Shaping a nanobody against the strands of a DUF971 domain

A protein surface built from β-strands and short loops poses a mixed chemical problem. Exposed backbone needs hydrogen-bond partners, leucines and prolines offer greasy surface, and the polar groups between them are costly to bury. The target here, a DUF971 domain-containing protein from Hyphomicrobiales, presented such a site, with strand segments at Leu4 to Leu8 and Ala59 to Pro63 and a helical Trp84 nearby.

Target sequence: MTPLQLTLKPERRTLAITWDGGDISLIPASVLRRRSRDAEVLRASLDGRDENFDNVQVADIEPIGSYGIRLVFSDGHDRGIYPWQYLREIADSLA

Starting nanobody: QVQLVESGGGLVQAGGSLRLSCTASGYKYPINIMAWYRQAPGKERELVAAISSSGTTNYADSVKGRFTISRDNTKNTVSLQMDSLKPEDTAVYYCNAVSIIRSIGLRLLFWGQGTQVTVSS

Predicted complex (target, then binder):
Amino acid sequence: MTPLQLTLKPERRTLAITWDGGDISLIPASVLRRRSRDAEVLRASLDGRDENFDNVQVADIEPIGSYGIRLVFSDGHDRGIYPWQYLREIADSLA
Amino acid sequence: QVQLVESGGGLVQAGGSLRLSCTASGYKYPINIMAWYRQAPGKERELVAAISSSGTTNYADSVKGRFTISRDNTKNTVSLQMDSLKPEDTAVYYCNAVSIIRSIGLRLLFWGQGTQVTVSS
Repeated sequence: MTPLQLTLKPERRTLAITWDGGDISLIPASVLRRRSRDAEVLRASLDGRDENFDNVQVADIEPIGSYGIRLVFSDGHDRGIYPWQYLREIADSLA
Repeated sequence: QVQLVESGGGLVQAGGSLRLSCTASGYKYPINIMAWYRQAPGKERELVAAISSSGTTNYADSVKGRFTISRDNTKNTVSLQMDSLKPEDTAVYYCNAVSIIRSIGLRLLFWGQGTQVTVSS
């Protein structure tokens, strides 16, 4: 599955993904931020820090080639890369 | 950071006019379509008017002849001139911007926060 459309509502707290099969996934920005595949996120987890992302927003979406996106968050985090398959895994984990 | 900033809403008497404006900033891709949608209480959001970067327009039947959409491509500003306003035009009006990334067949769709238009009888 690949996405046909990515939608940001004005509150920027949910990424809506319309997949080519017709399904729509709604992923909270907090979930995306918490699951960023960035070394600092891993390091914080290993240090036992439980950061609160409840108020984080998706500030920007940047496509990466044909296989994913980079997300920019309101807290300044901009190193998270999300391949389409990873976004699907995140969305499925919420169902 | 992509932002859509709306202005121009307010309270007006029936038969009056308002001009809505929305400026898109922080975009990294060309904005192919800008549009106005509206949502009245208890109703679904509906398209009011859309305009492409080439100037092609589309209007809802209920507003044809009364509303005019226009666009400044250099500033990515869309405006909606609303004349001959009726109480049934009362709604929250939302700016919408769409970028089409043709190389991967992907649409990026952004909504503004909305501006209230209230038309009193």

Nothing was measured: the structures were predicted, and every statement about binding was inferred from them. Residues are numbered sequentially along each chain, not by an antibody scheme. All mutations were in the nanobody, and each round was built on and compared with the baseline, the best design up to that point.

In the starting model, the nanobody's CDR3 and the framework just after it lay along the target's first strand. Arg107, Leu109 and Trp111 paired backbone to backbone with the target's Leu4, Leu6 and Leu8, while Leu106, Leu108 and Phe110 added nonpolar contact. From CDR1, Lys28 formed salt bridges to the target's Asp60 and Glu62.

Round 1 made L106F, which was predicted to bind far worse. The CDR3 leucine had rested against the target's Pro3, Gln5 and Leu6, but with phenylalanine the complex could not be modelled reliably. A rigid ring may not fit this space, although there were no trustworthy new contacts to confirm that.

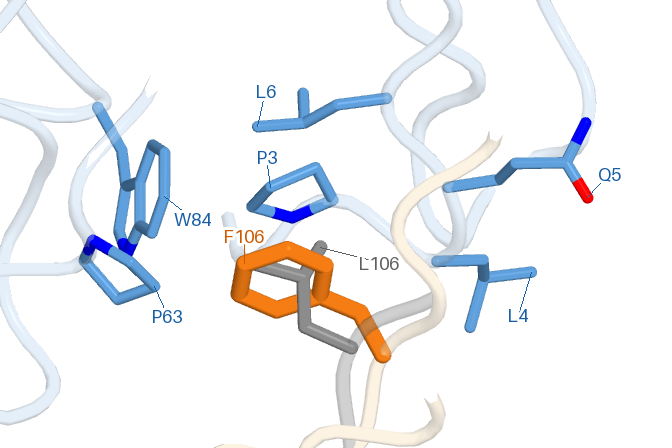
L106F near the target's Pro3, Leu6 and Trp84, with the old side chain gray, the new one orange and target residues blue. Throughout, dashed lines are the polar contacts of just the one model drawn; the discussion ignores those that don't recur across predictions.

In round 2, L109H ranked worse. This CDR3 position lay over the target's Gln5 and Thr7. Histidine preserved those contacts and the backbone pairing, and even added a hydrogen bond to Gln5. The contacts did not explain the decline, but an extra hydrogen bond need not repay the cost of taking a polar ring out of water.

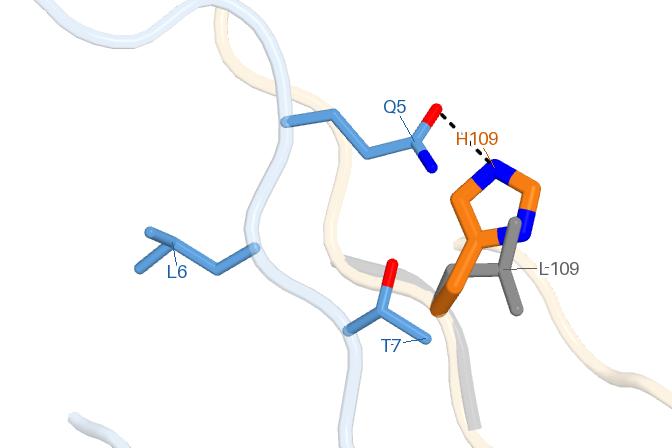
L109H beside the target's Gln5, Leu6 and Thr7.

Y29G, in round 3, left predicted binding about the same. Removing the CDR1 tyrosine ended its contact with the target's Pro63, and neighbouring Lys28 lost its salt bridges, while Trp111 gained a hydrogen bond involving the target's Arg12. Either the changes offset each other or the CDR1 contacts contributed little. The baseline was kept.

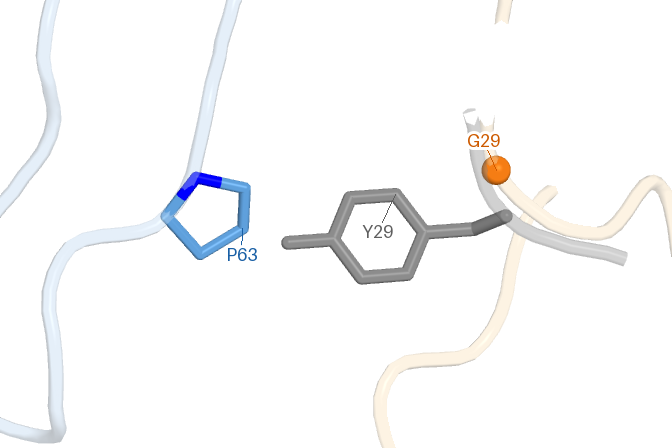
Y29G with the target's Pro63.

Round 4 combined G105S/R107T/L108V in CDR3, and the modelled interaction became far weaker. Ser105, like glycine, only grazed the target's Pro3 and Leu4. Thr107 kept the backbone pairing but lost arginine's hydrogen bond to Gln5, and the shorter Val108 drew back from Leu6 and Pro63. Tyr29 gained a hydrogen bond to the target's Ile61 backbone. Lost reach at 107 and 108 was a plausible cause, but the mutations could not be judged separately.

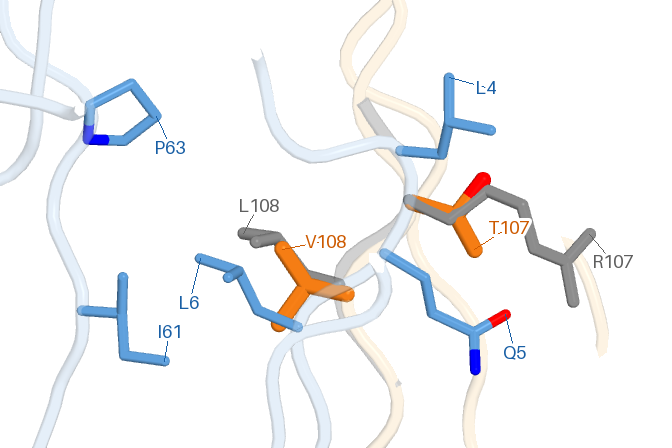
R107T/L108V with the target's Leu4, Gln5, Leu6, Ile61 and Pro63.

The I101M mutation of round 5 ranked level with the baseline and was not adopted. Methionine lay against the target's Pro63 just as the CDR3 isoleucine had, suggesting that either nonpolar shape could serve.

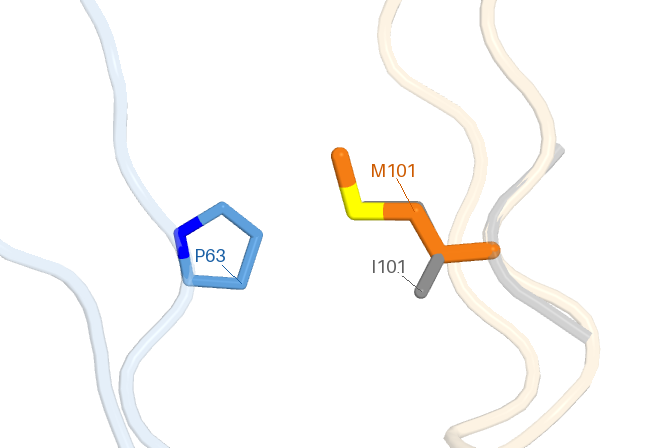
I101M next to the target's Pro63.

Round 6 tested R107Y, which was inferior by the score. Tyrosine retained the backbone pairing with the target's Leu4 and Leu6 and still lay against Gln5, but the hydrogen bond to Gln5 disappeared. Arginine's flexible chain and terminal donors probably suited that amide better than a stiff ring did.

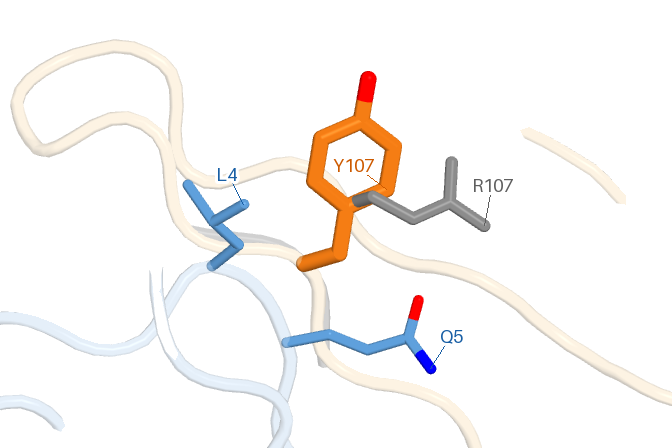
R107Y with the target's Leu4 and Gln5.

R107I followed in round 7 and was predicted to impair binding severely. Again the backbone pairing survived and the hydrogen bond to the target's Gln5 did not. Neighbouring Leu106 also shifted its contact from Gln5 to Pro63. Every replacement tried at 107 had lost that hydrogen bond, which pointed to its value, and isoleucine's branching near the backbone may have added to the cost.

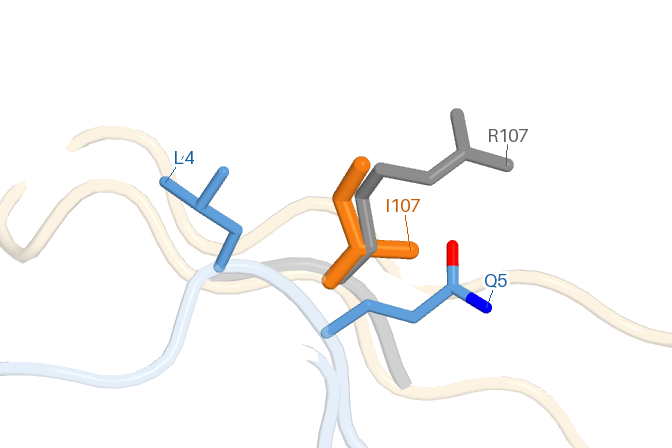
R107I with the target's Leu4 and Gln5.

Round 8 introduced L109Q, and this design was predicted to bind better. Glutamine kept leucine's contacts with the target's Gln5 and Thr7, held the backbone pairing and added a hydrogen bond to Thr7. Elsewhere, Lys28 came against the target's Asp60 and Ile104 against Pro63. A slender, flexible side chain seemed to fit this polar face of the strand better than branched leucine or a histidine ring. L109Q entered the baseline.

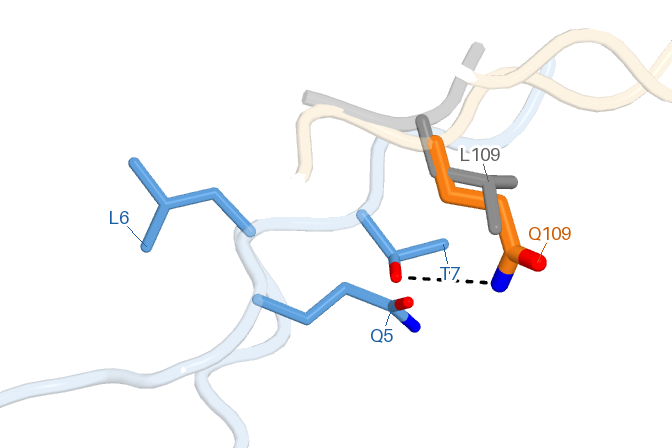
L109Q beside the target's Gln5, Leu6 and Thr7.

With I101V/I104V/L106N in round 9, the design ranked far worse. The original CDR3 side chains had covered the target's Pro63, Ser66 and the stretch from Pro3 to Leu6, and the variant gave no dependable binding arrangement. Trimming both isoleucines and making position 106 polar presumably removed too much nonpolar surface, though no single mutation could be blamed.

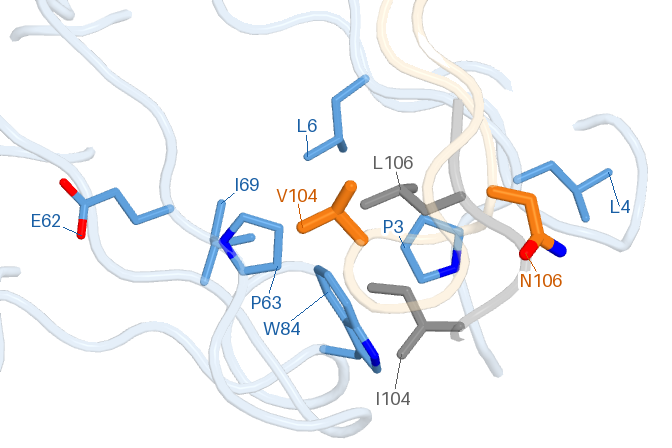
L106N/I104V, overlaid on the earlier design's pose, near the target's Pro3, Leu6, Pro63 and Trp84.

Round 10 made L106R alone, and predicted binding fell sharply. Once more the nanobody could not be placed with confidence. Arginine would bring a long, charged group to where leucine had met the target's Pro3 and Leu6, likely a poor match in both size and polarity.

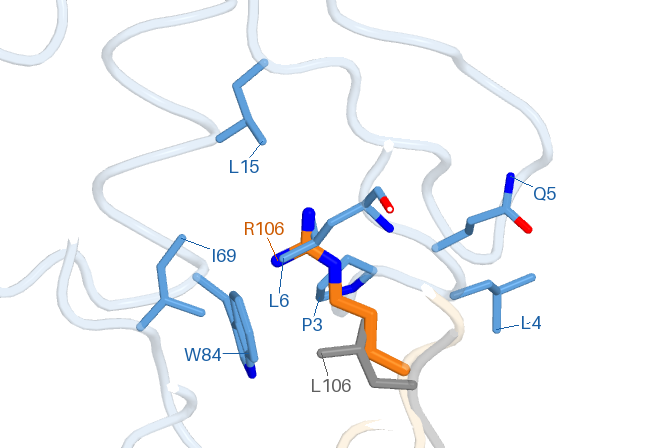
L106R, overlaid on the earlier design's pose, among target residues including Pro3, Leu6, Leu15, Ile69 and Trp84.

In round 11, G105V weakened the modelled interaction. Both residues made only glancing contact with the target's Pro3 and Leu4, so the interface offered no explanation. Glycine can adopt backbone angles that valine resists, and CDR3 may have needed that freedom to turn into its paired strand.

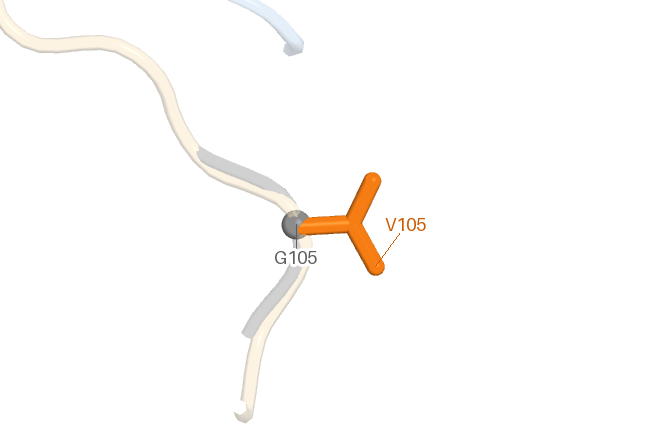
G105V, with no target residue close enough to be drawn.

Round 12 tried L106I, which ranked worse. Isoleucine kept the contacts with the target's Pro3, Gln5 and Leu6 and also reached Trp84. Meanwhile Lys28 moved from the target's Asp60 toward Glu62, and Trp111 met Lys9. These contacts did not account for the loss. Since the two side chains are isomers, position 106 appeared sensitive to shape as well as greasiness.

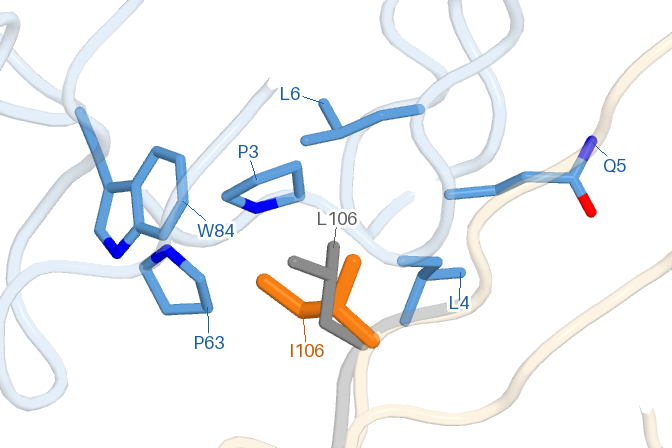
L106I near the target's Pro3, Gln5, Leu6 and Trp84.

The round 13 design, I101D/L106M/L108V, was far inferior by the score. Asp101 largely lost touch with the target's Pro63, as did the unchanged Ile104. Met106 gave up Gln5 while reaching Pro63 and Trp84, and Val108 again retreated from Leu6. A new backbone hydrogen bond between Val2 and the target's Ala59 was not enough to compensate. Both designs containing L108V had fared badly, which cast suspicion on it without isolating its effect.

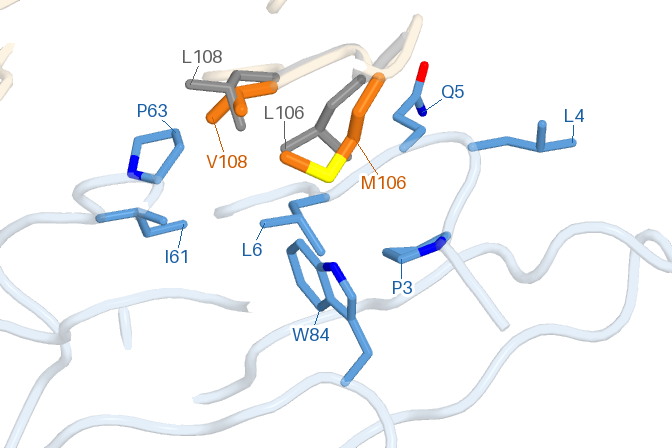
L106M/L108V near the target's Pro3, Leu6, Ile61, Pro63 and Trp84.

Round 14 brought Y29R/T56S/I104Q, a set predicted to improve binding. Arg29 took over tyrosine's contact with the target's Pro63, and position 56 in CDR2 stayed clear of the target. Gln104 kept isoleucine's contacts with Pro63 and Ser66, reached Trp84, and hydrogen-bonded to the backbone of Ile64, Gly65 and Gly68. Val2 paired with the target's Ala59 and Leu106 met Leu4, while Lys28 lost its hold on Asp60. An amide can both donate to and accept from exposed loop backbone, making Gln104 an appealing explanation, but it was never tested alone. All three mutations joined the baseline.

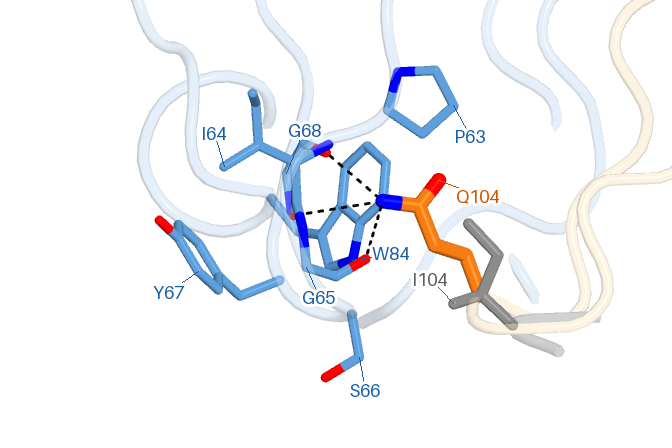
I104Q with the target's Pro63 to Gly68 segment and Trp84.

V98I, in round 15, made no real difference to the ranking. Neither side chain at this CDR3 position engaged the target. Lys28 gained a salt bridge to the target's Glu62, another hint that its charge pairing mattered little. Val98 stayed.

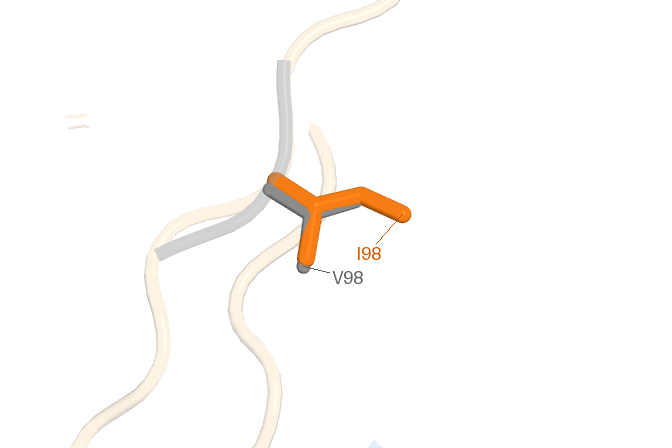
V98I, with no target residue near enough to be shown.

Round 16 made Q109M, and the modelled interaction was about as strong as before. Methionine retained the backbone pairing and the contacts with the target's Gln5 and Thr7, but lacked the hydrogen bond to Thr7. This refined the lesson of round 8: the long, flexible shape that glutamine and methionine share probably mattered more than that bond. Gln109 remained in the baseline.

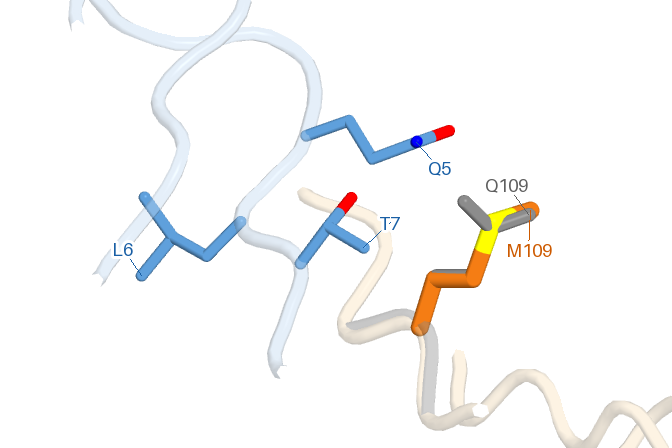
Q109M beside the target's Gln5, Leu6 and Thr7.

In round 17, R102N ranked better. The CDR3 arginine had made no lasting contact with the target, whereas asparagine lightly brushed Pro63, Gly65, Ser66 and Trp84. Arg29 gained a salt bridge to the target's Glu62, while Ile101 and Gln104 left Pro63 and Val2 lost its pairing with Ala59. The smaller, neutral residue may have let the loop settle differently, but these mixed changes gave no clear cause. R102N was carried forward.

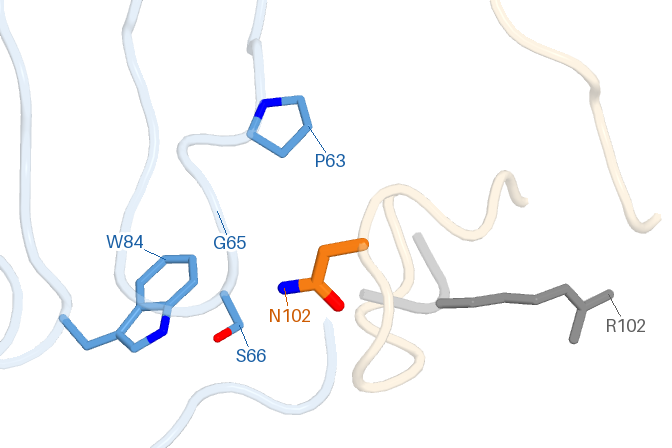
R102N with the target's Pro63, Gly65, Ser66 and Trp84.

The best design overall therefore carried Y29R/T56S/R102N/I104Q/L109Q. It was predicted to bind far better than the starting nanobody, with a confidently modelled interface.

Final nanobody: QVQLVESGGGLVQAGGSLRLSCTASGYKRPINIMAWYRQAPGKERELVAAISSSGSTNYADSVKGRFTISRDNTKNTVSLQMDSLKPEDTAVYYCNAVSIINSQGLRLQFWGQGTQVTVSS

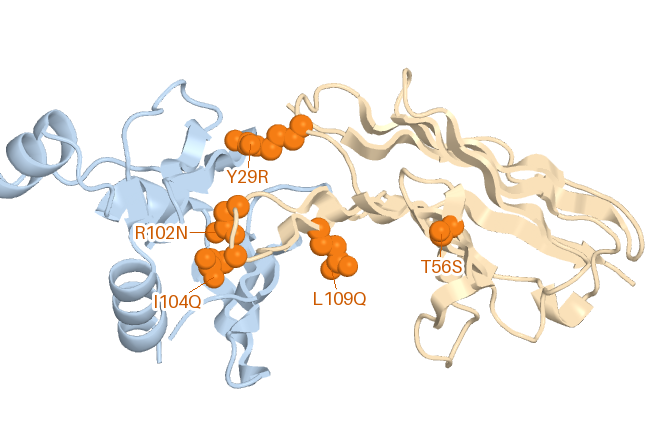
The whole final complex, with the target pale blue, the nanobody pale orange and side chains that differ from the start as orange spheres.

For this target, the predictions favor a binder that pairs its backbone with Leu4, Leu6 and Leu8, here through positions 107, 109 and 111, and carries well-fitted side chains along that strand. They favor leucine at 106, against the target's Pro3, Leu6 and Trp84, and arginine at 107 to hydrogen-bond with Gln5. Position 109 suits a flexible glutamine or methionine over Gln5 and Thr7. Leucine at 108 is worth keeping, although it was only changed in combination, and Phe110, against the target's Leu8, went untested.

Around that core, the predictions favor glycine at 105 and asparagine over arginine at 102. Gln104 and Arg29 are supported only as part of a group, and Gln104 was not among the final model's main contacts. The substitutions to avoid are a ring, a charge or even isoleucine at 106, tyrosine or isoleucine at 107, histidine at 109 and valine at 105. Peripheral salt bridges and added hydrogen bonds were unreliable guides to predicted binding, and the fit of side chains along the paired strand appeared to matter more.